Q: The target is an HTH cro/C1-type domain-containing protein from Bacillota, or possibly one domain of it.

Its sequence is: MKHRKEPPGDKNIIGTRVVALRKAKKMKQKEFLARLQTVGLDISPTSLSRLEGQYRLVQDYEVVAIAKALDVSVRELLGEASE

The starting design is a 92-residue minibinder: SELSEEEKIRRARELARRIIELVEKDPKLRRLLRRAMDPGAPPYEVFAFLEYIIENSSDEELRRAARELLDVLMNLKAPPEEAVAIVREEYQ

Where does the binder sit?

A: It covers a helical surface of the target that includes Gln29, Lys30, Pro45, Thr46 and Ser49, along with loop residues such as His3, Glu6, Lys28 and Tyr55. All structures and binding changes here are computed, not measured.

Q: Would mutating the binder's proline 42 to alanine and glutamate 51 to threonine help or hurt the interaction?

A: Hurt, badly, by prediction. Pro42 rests against the target's Glu6 and Tyr55, while Glu51 hydrogen-bonds to the backbone and side chain of its Thr46. The variant has no reliable placement, and either mutation could be responsible.

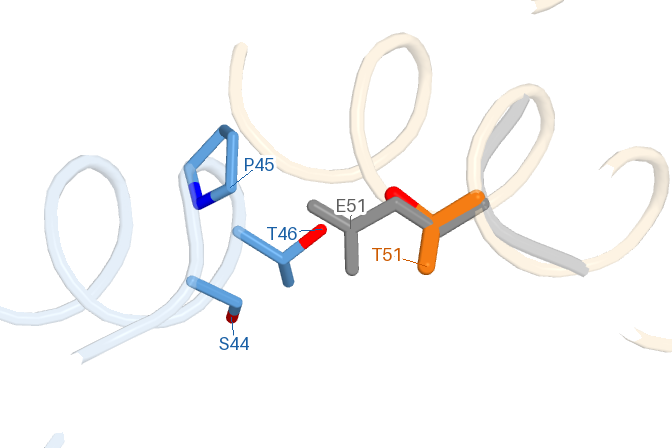
Glutamate 51 to threonine, with the old side chain gray, the new one orange, and target Ser44, Pro45 and Thr46 blue. Throughout, dashed lines are the polar contacts of just the one model drawn; only those that persist from model to model count as bonds in the text.

Q: Rate tyrosine 44 to histidine with phenylalanine 47 to lysine: helps, hurts, or neutral?

A: Hurts severely in the model. Between them, the original rings cover target Thr46, Ser49, Arg50 and Tyr55. No convincing complex forms, perhaps because a smaller ring and a charged chain cannot replace that packing.

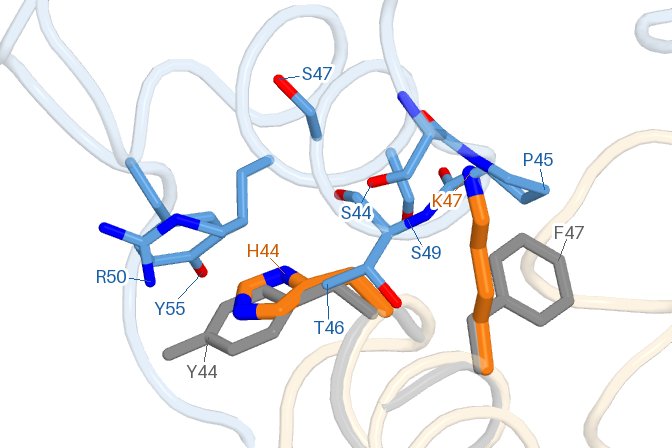
Tyrosine 44 to histidine and phenylalanine 47 to lysine, with target Thr46, Ser49, Arg50 and Tyr55.

Q: Would the leucine 76 to tyrosine variant be a stronger or weaker candidate?

A: Much weaker, the prediction suggests. This loop leucine only grazes target Lys28, so its contacts don't explain why the binder's placement becomes uncertain.

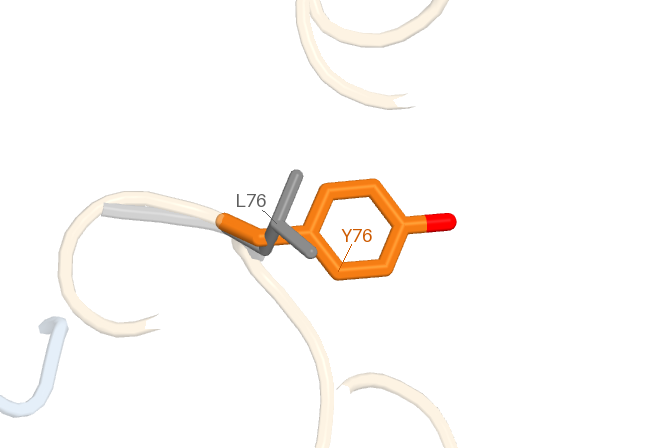
Leucine 76 to tyrosine, with no target residue close enough to draw.

Q: Should glutamate 51 to glutamine with aspartate 71 to methionine go into affinity maturation?

A: No; the pair is predicted to undermine binding heavily, leaving no dependable fit. It alters a hydrogen-bond partner of target Thr46 and removes the charge behind Asp71's salt bridge to target Lys30. Either could matter.

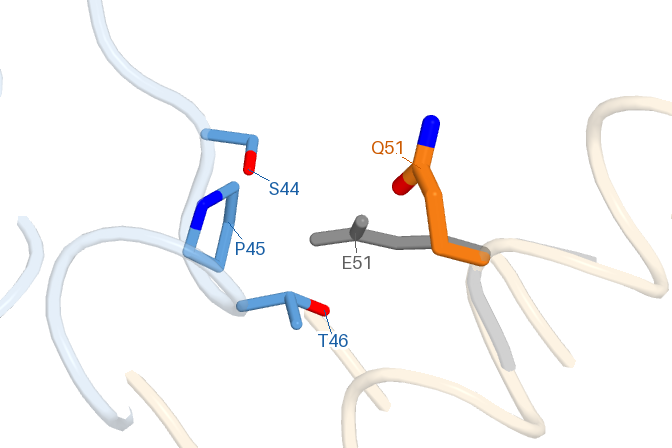
Glutamate 51 to glutamine, beside target Ser44, Pro45 and Thr46.

Q: Say whether phenylalanine 47 to alanine raises binding.

A: It doesn't; predicted binding falls sharply. Phe47, in the binder's third helix, lies against target Thr46 and Ser49. With only a methyl group there, no clear pose emerges, which suggests the ring's bulk is needed.

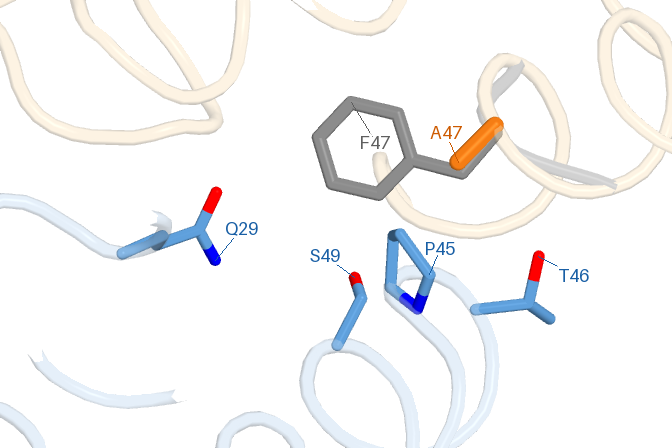
Phenylalanine 47 to alanine, with target Gln29, Pro45, Thr46 and Ser49.

Q: Would asparagine 75 to leucine be a gain or a loss?

A: A large predicted loss, with no settled pose. Asn75, in the binder's fourth helix, leans on target Lys30, and a greasy side chain may suit that charged neighbor poorly.

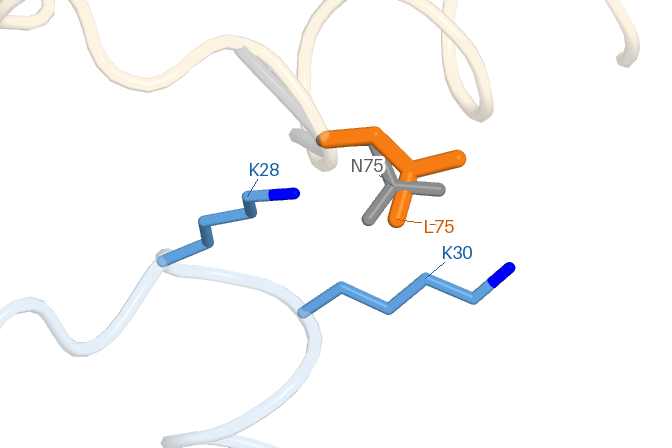
Asparagine 75 to leucine, near target Lys28 and Lys30.

Q: Would proline 43 to leucine with aspartate 71 to serine help or hurt?

A: Hurt greatly, according to the model, which cannot place the variant reliably. Pro43 only brushes target Ser49, whereas Asp71 pairs with target Lys30. Losing that salt bridge is a plausible cause, though the proline may also shape the start of the third helix.

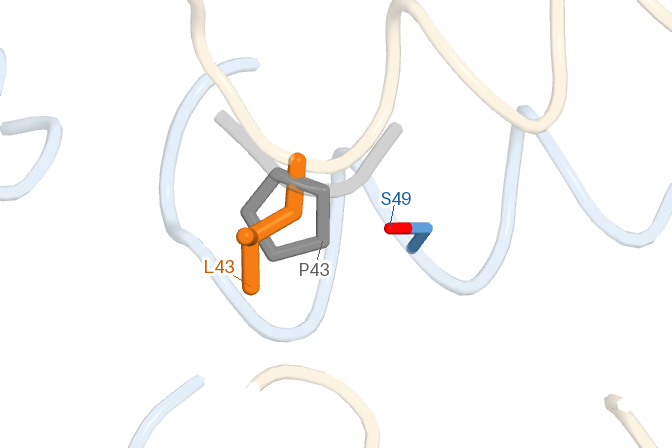
Proline 43 to leucine, beside target Ser49.

Q: How would you rate glutamate 51 to asparagine with asparagine 75 to glutamine?

A: Very harmful to predicted binding, with no trustworthy complex. A shorter side chain at 51 may fail to reach target Thr46, and a longer one at 75 may fit poorly against target Lys30. The effects can't be separated, and the starting design remains the best so far.

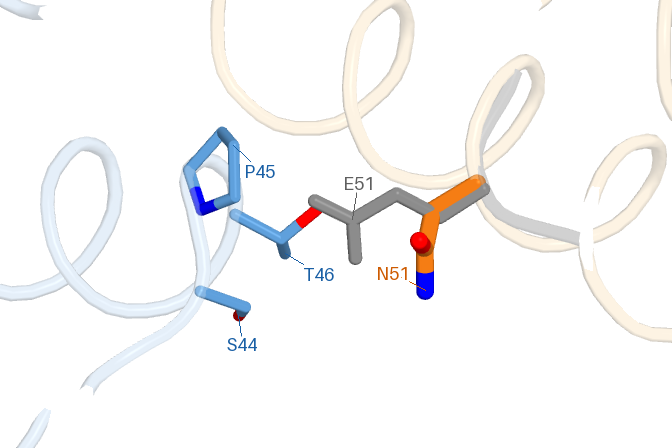
Glutamate 51 to asparagine, with target Ser44, Pro45 and Thr46.

Q: Would asparagine 75 to aspartate make a stronger or weaker candidate?

A: Stronger, by prediction. Aspartate keeps the packing against target Lys30 and adds a salt bridge to target Lys28, so the benefit probably comes from adding negative charge without changing shape. Elsewhere, target Arg4 gains packing from the binder's Asp38 and a salt bridge with its Glu45, though the binder's like-charged Arg35 also comes close. This becomes the best design so far.

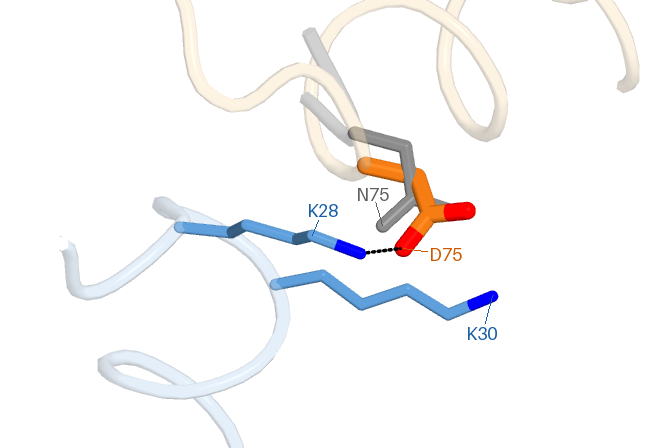
Asparagine 75 to aspartate, near target Lys28 and Lys30.

Q: Should alanine 48 to glutamate go into affinity maturation?

A: Yes; it is expected to boost binding. This third-helix position keeps its backbone hydrogen bond to target Thr46 and now packs against that residue too, so the longer side chain's reach may be what helps. It is carried forward with Asp75.

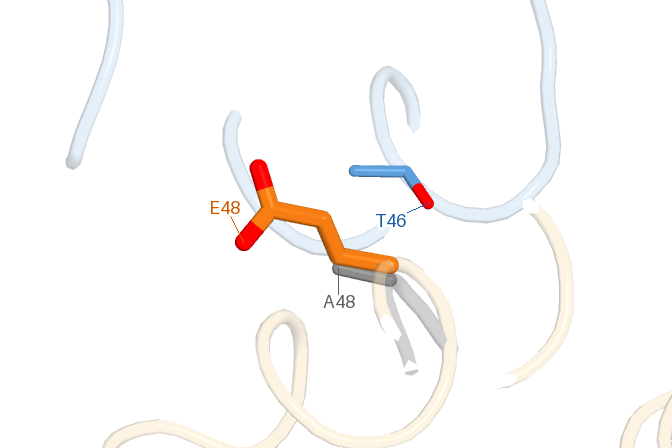
Alanine 48 to glutamate, beside target Thr46.

Q: Say whether reverting aspartate 75 to asparagine raises binding.

A: It doesn't; computed binding drops far below that of the best design so far, and the pose becomes uncertain. A neutral amide cannot form the salt bridge to target Lys28, further evidence that the charge matters. Asp75 stays.

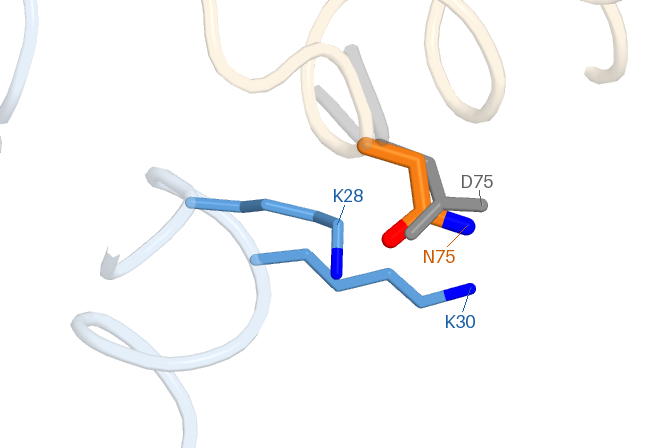
Aspartate 75 to asparagine, near target Lys28 and Lys30.

Q: Would aspartate 38 to glutamate be a gain or a loss?

A: Neither, in the model. In a binder loop, Asp38 touches target His3 and holds target Arg4 through packing, a salt bridge and a hydrogen bond to its backbone. Glutamate touches target Met1 instead, and binder Pro42 loses contact with target Glu6. The target's terminal stretch may tolerate several arrangements. Asp38 is retained.

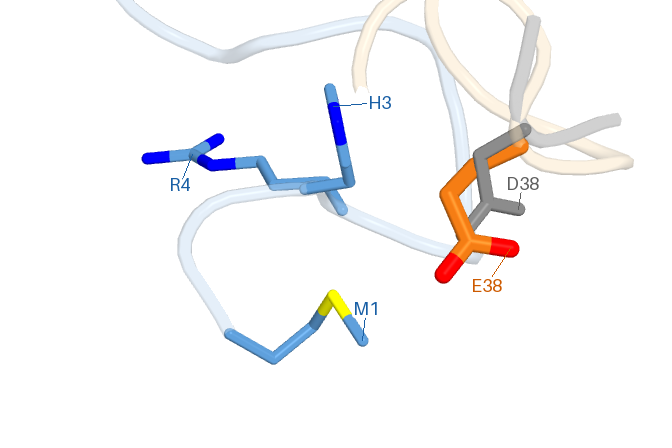
Aspartate 38 to glutamate, with target Met1, His3 and Arg4.

Q: Would lysine 77 to tyrosine help or hurt?

A: Neither, really; predicted binding is about the same. This loop position keeps touching target Lys28 and adds target Lys26, apparently to little effect. The mutation isn't kept.

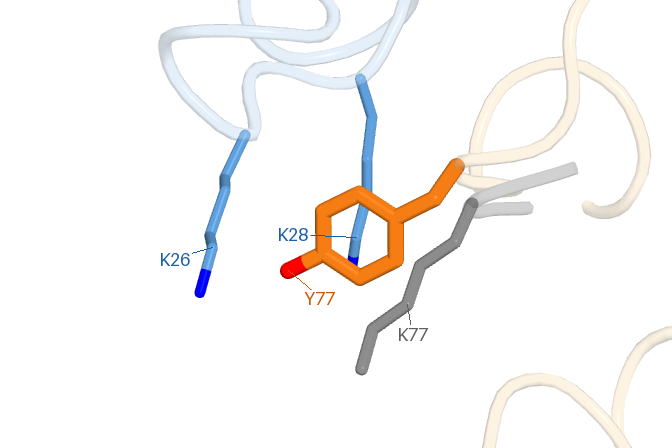
Lysine 77 to tyrosine, beside target Lys26 and Lys28.

Q: Rate glutamate 51 to glutamine on its own.

A: It hurts predicted binding severely, leaving no credible pose. Glutamine is nearly the same size, which suggests that the hydrogen bonds to target Thr46 depend on a carboxylate, a better acceptor than an amide.

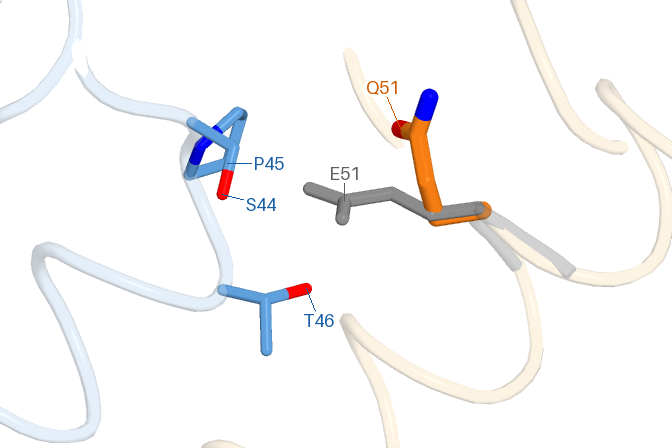
Glutamate 51 to glutamine, with target Ser44, Pro45 and Thr46.

Q: Would leucine 70 to proline with leucine 76 to phenylalanine be a stronger or weaker candidate?

A: Stronger, the model suggests. Position 70, in the fourth helix, still rests on target Pro45, and 76 still only skims target Lys28. The binder's Met74 and Pro80 gain packing against target Gln29. Meanwhile, its Asp38 loses the salt bridge to target Arg4, and its Glu51 keeps only the hydrogen bond to target Thr46's side chain. Proline often bends helices and may shift this one, but neither mutation can be credited alone. Both are carried forward.

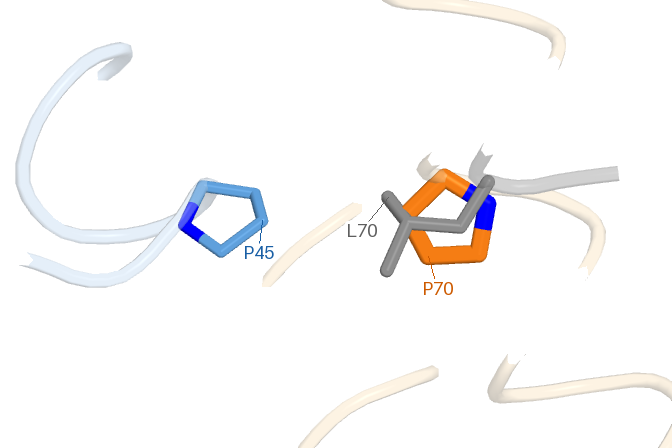
Leucine 70 to proline, beside target Pro45.

Q: Should phenylalanine 76 to aspartate go into affinity maturation?

A: No; it is predicted to weaken binding drastically, with no reliable placement. Phe76 hardly meets target Lys28, so the contacts don't explain this. Since tyrosine also fares badly here, the binder's loop may need a fully nonpolar side chain to hold its shape.

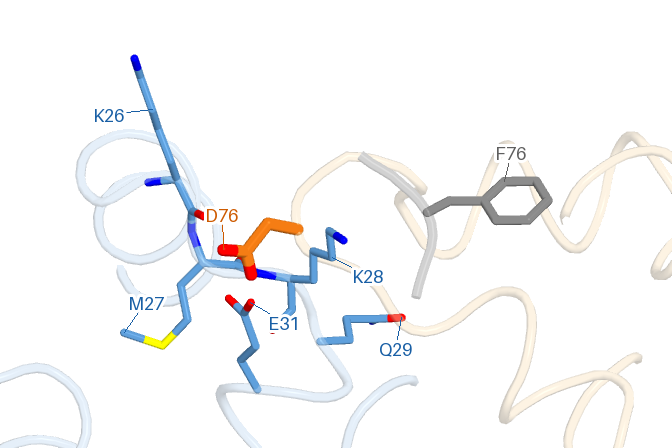
Phenylalanine 76 to aspartate, with target Lys26, Met27, Lys28, Gln29 and Glu31.

Q: Which design is best overall?

A: The one combining alanine 48 to glutamate, leucine 70 to proline, asparagine 75 to aspartate and leucine 76 to phenylalanine. Its interface is confidently modelled, and its predicted binding is far better than the starting design's.

Its sequence is: SELSEEEKIRRARELARRIIELVEKDPKLRRLLRRAMDPGAPPYEVFEFLEYIIENSSDEELRRAARELPDVLMDFKAPPEEAVAIVREEYQ

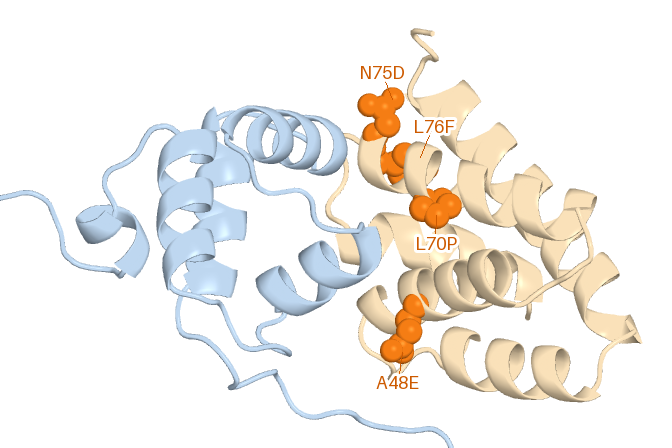
The final complex, with the target pale blue, the binder pale orange, and side chains that differ from the start as orange spheres.

Q: What does this target want from a binder?

A: The predictions favor acidic side chains facing its lysines: binder Asp75 for target Lys28 and probably Asp71 for target Lys30, although Asp71 is never mutated alone. Around target Thr46, they favor a binder with a bulky ring at 47 and glutamates at 48 and 51. The binder's Tyr44 and Met74 supply broad packing and backbone hydrogen bonds, though their individual worth is untested, and Pro70 and Phe76 are favored as a pair.

They argue against trimming the binder's Phe47 to alanine, neutralizing its Glu51 or Asp75, even with a matching amide, or putting a polar group at position 76.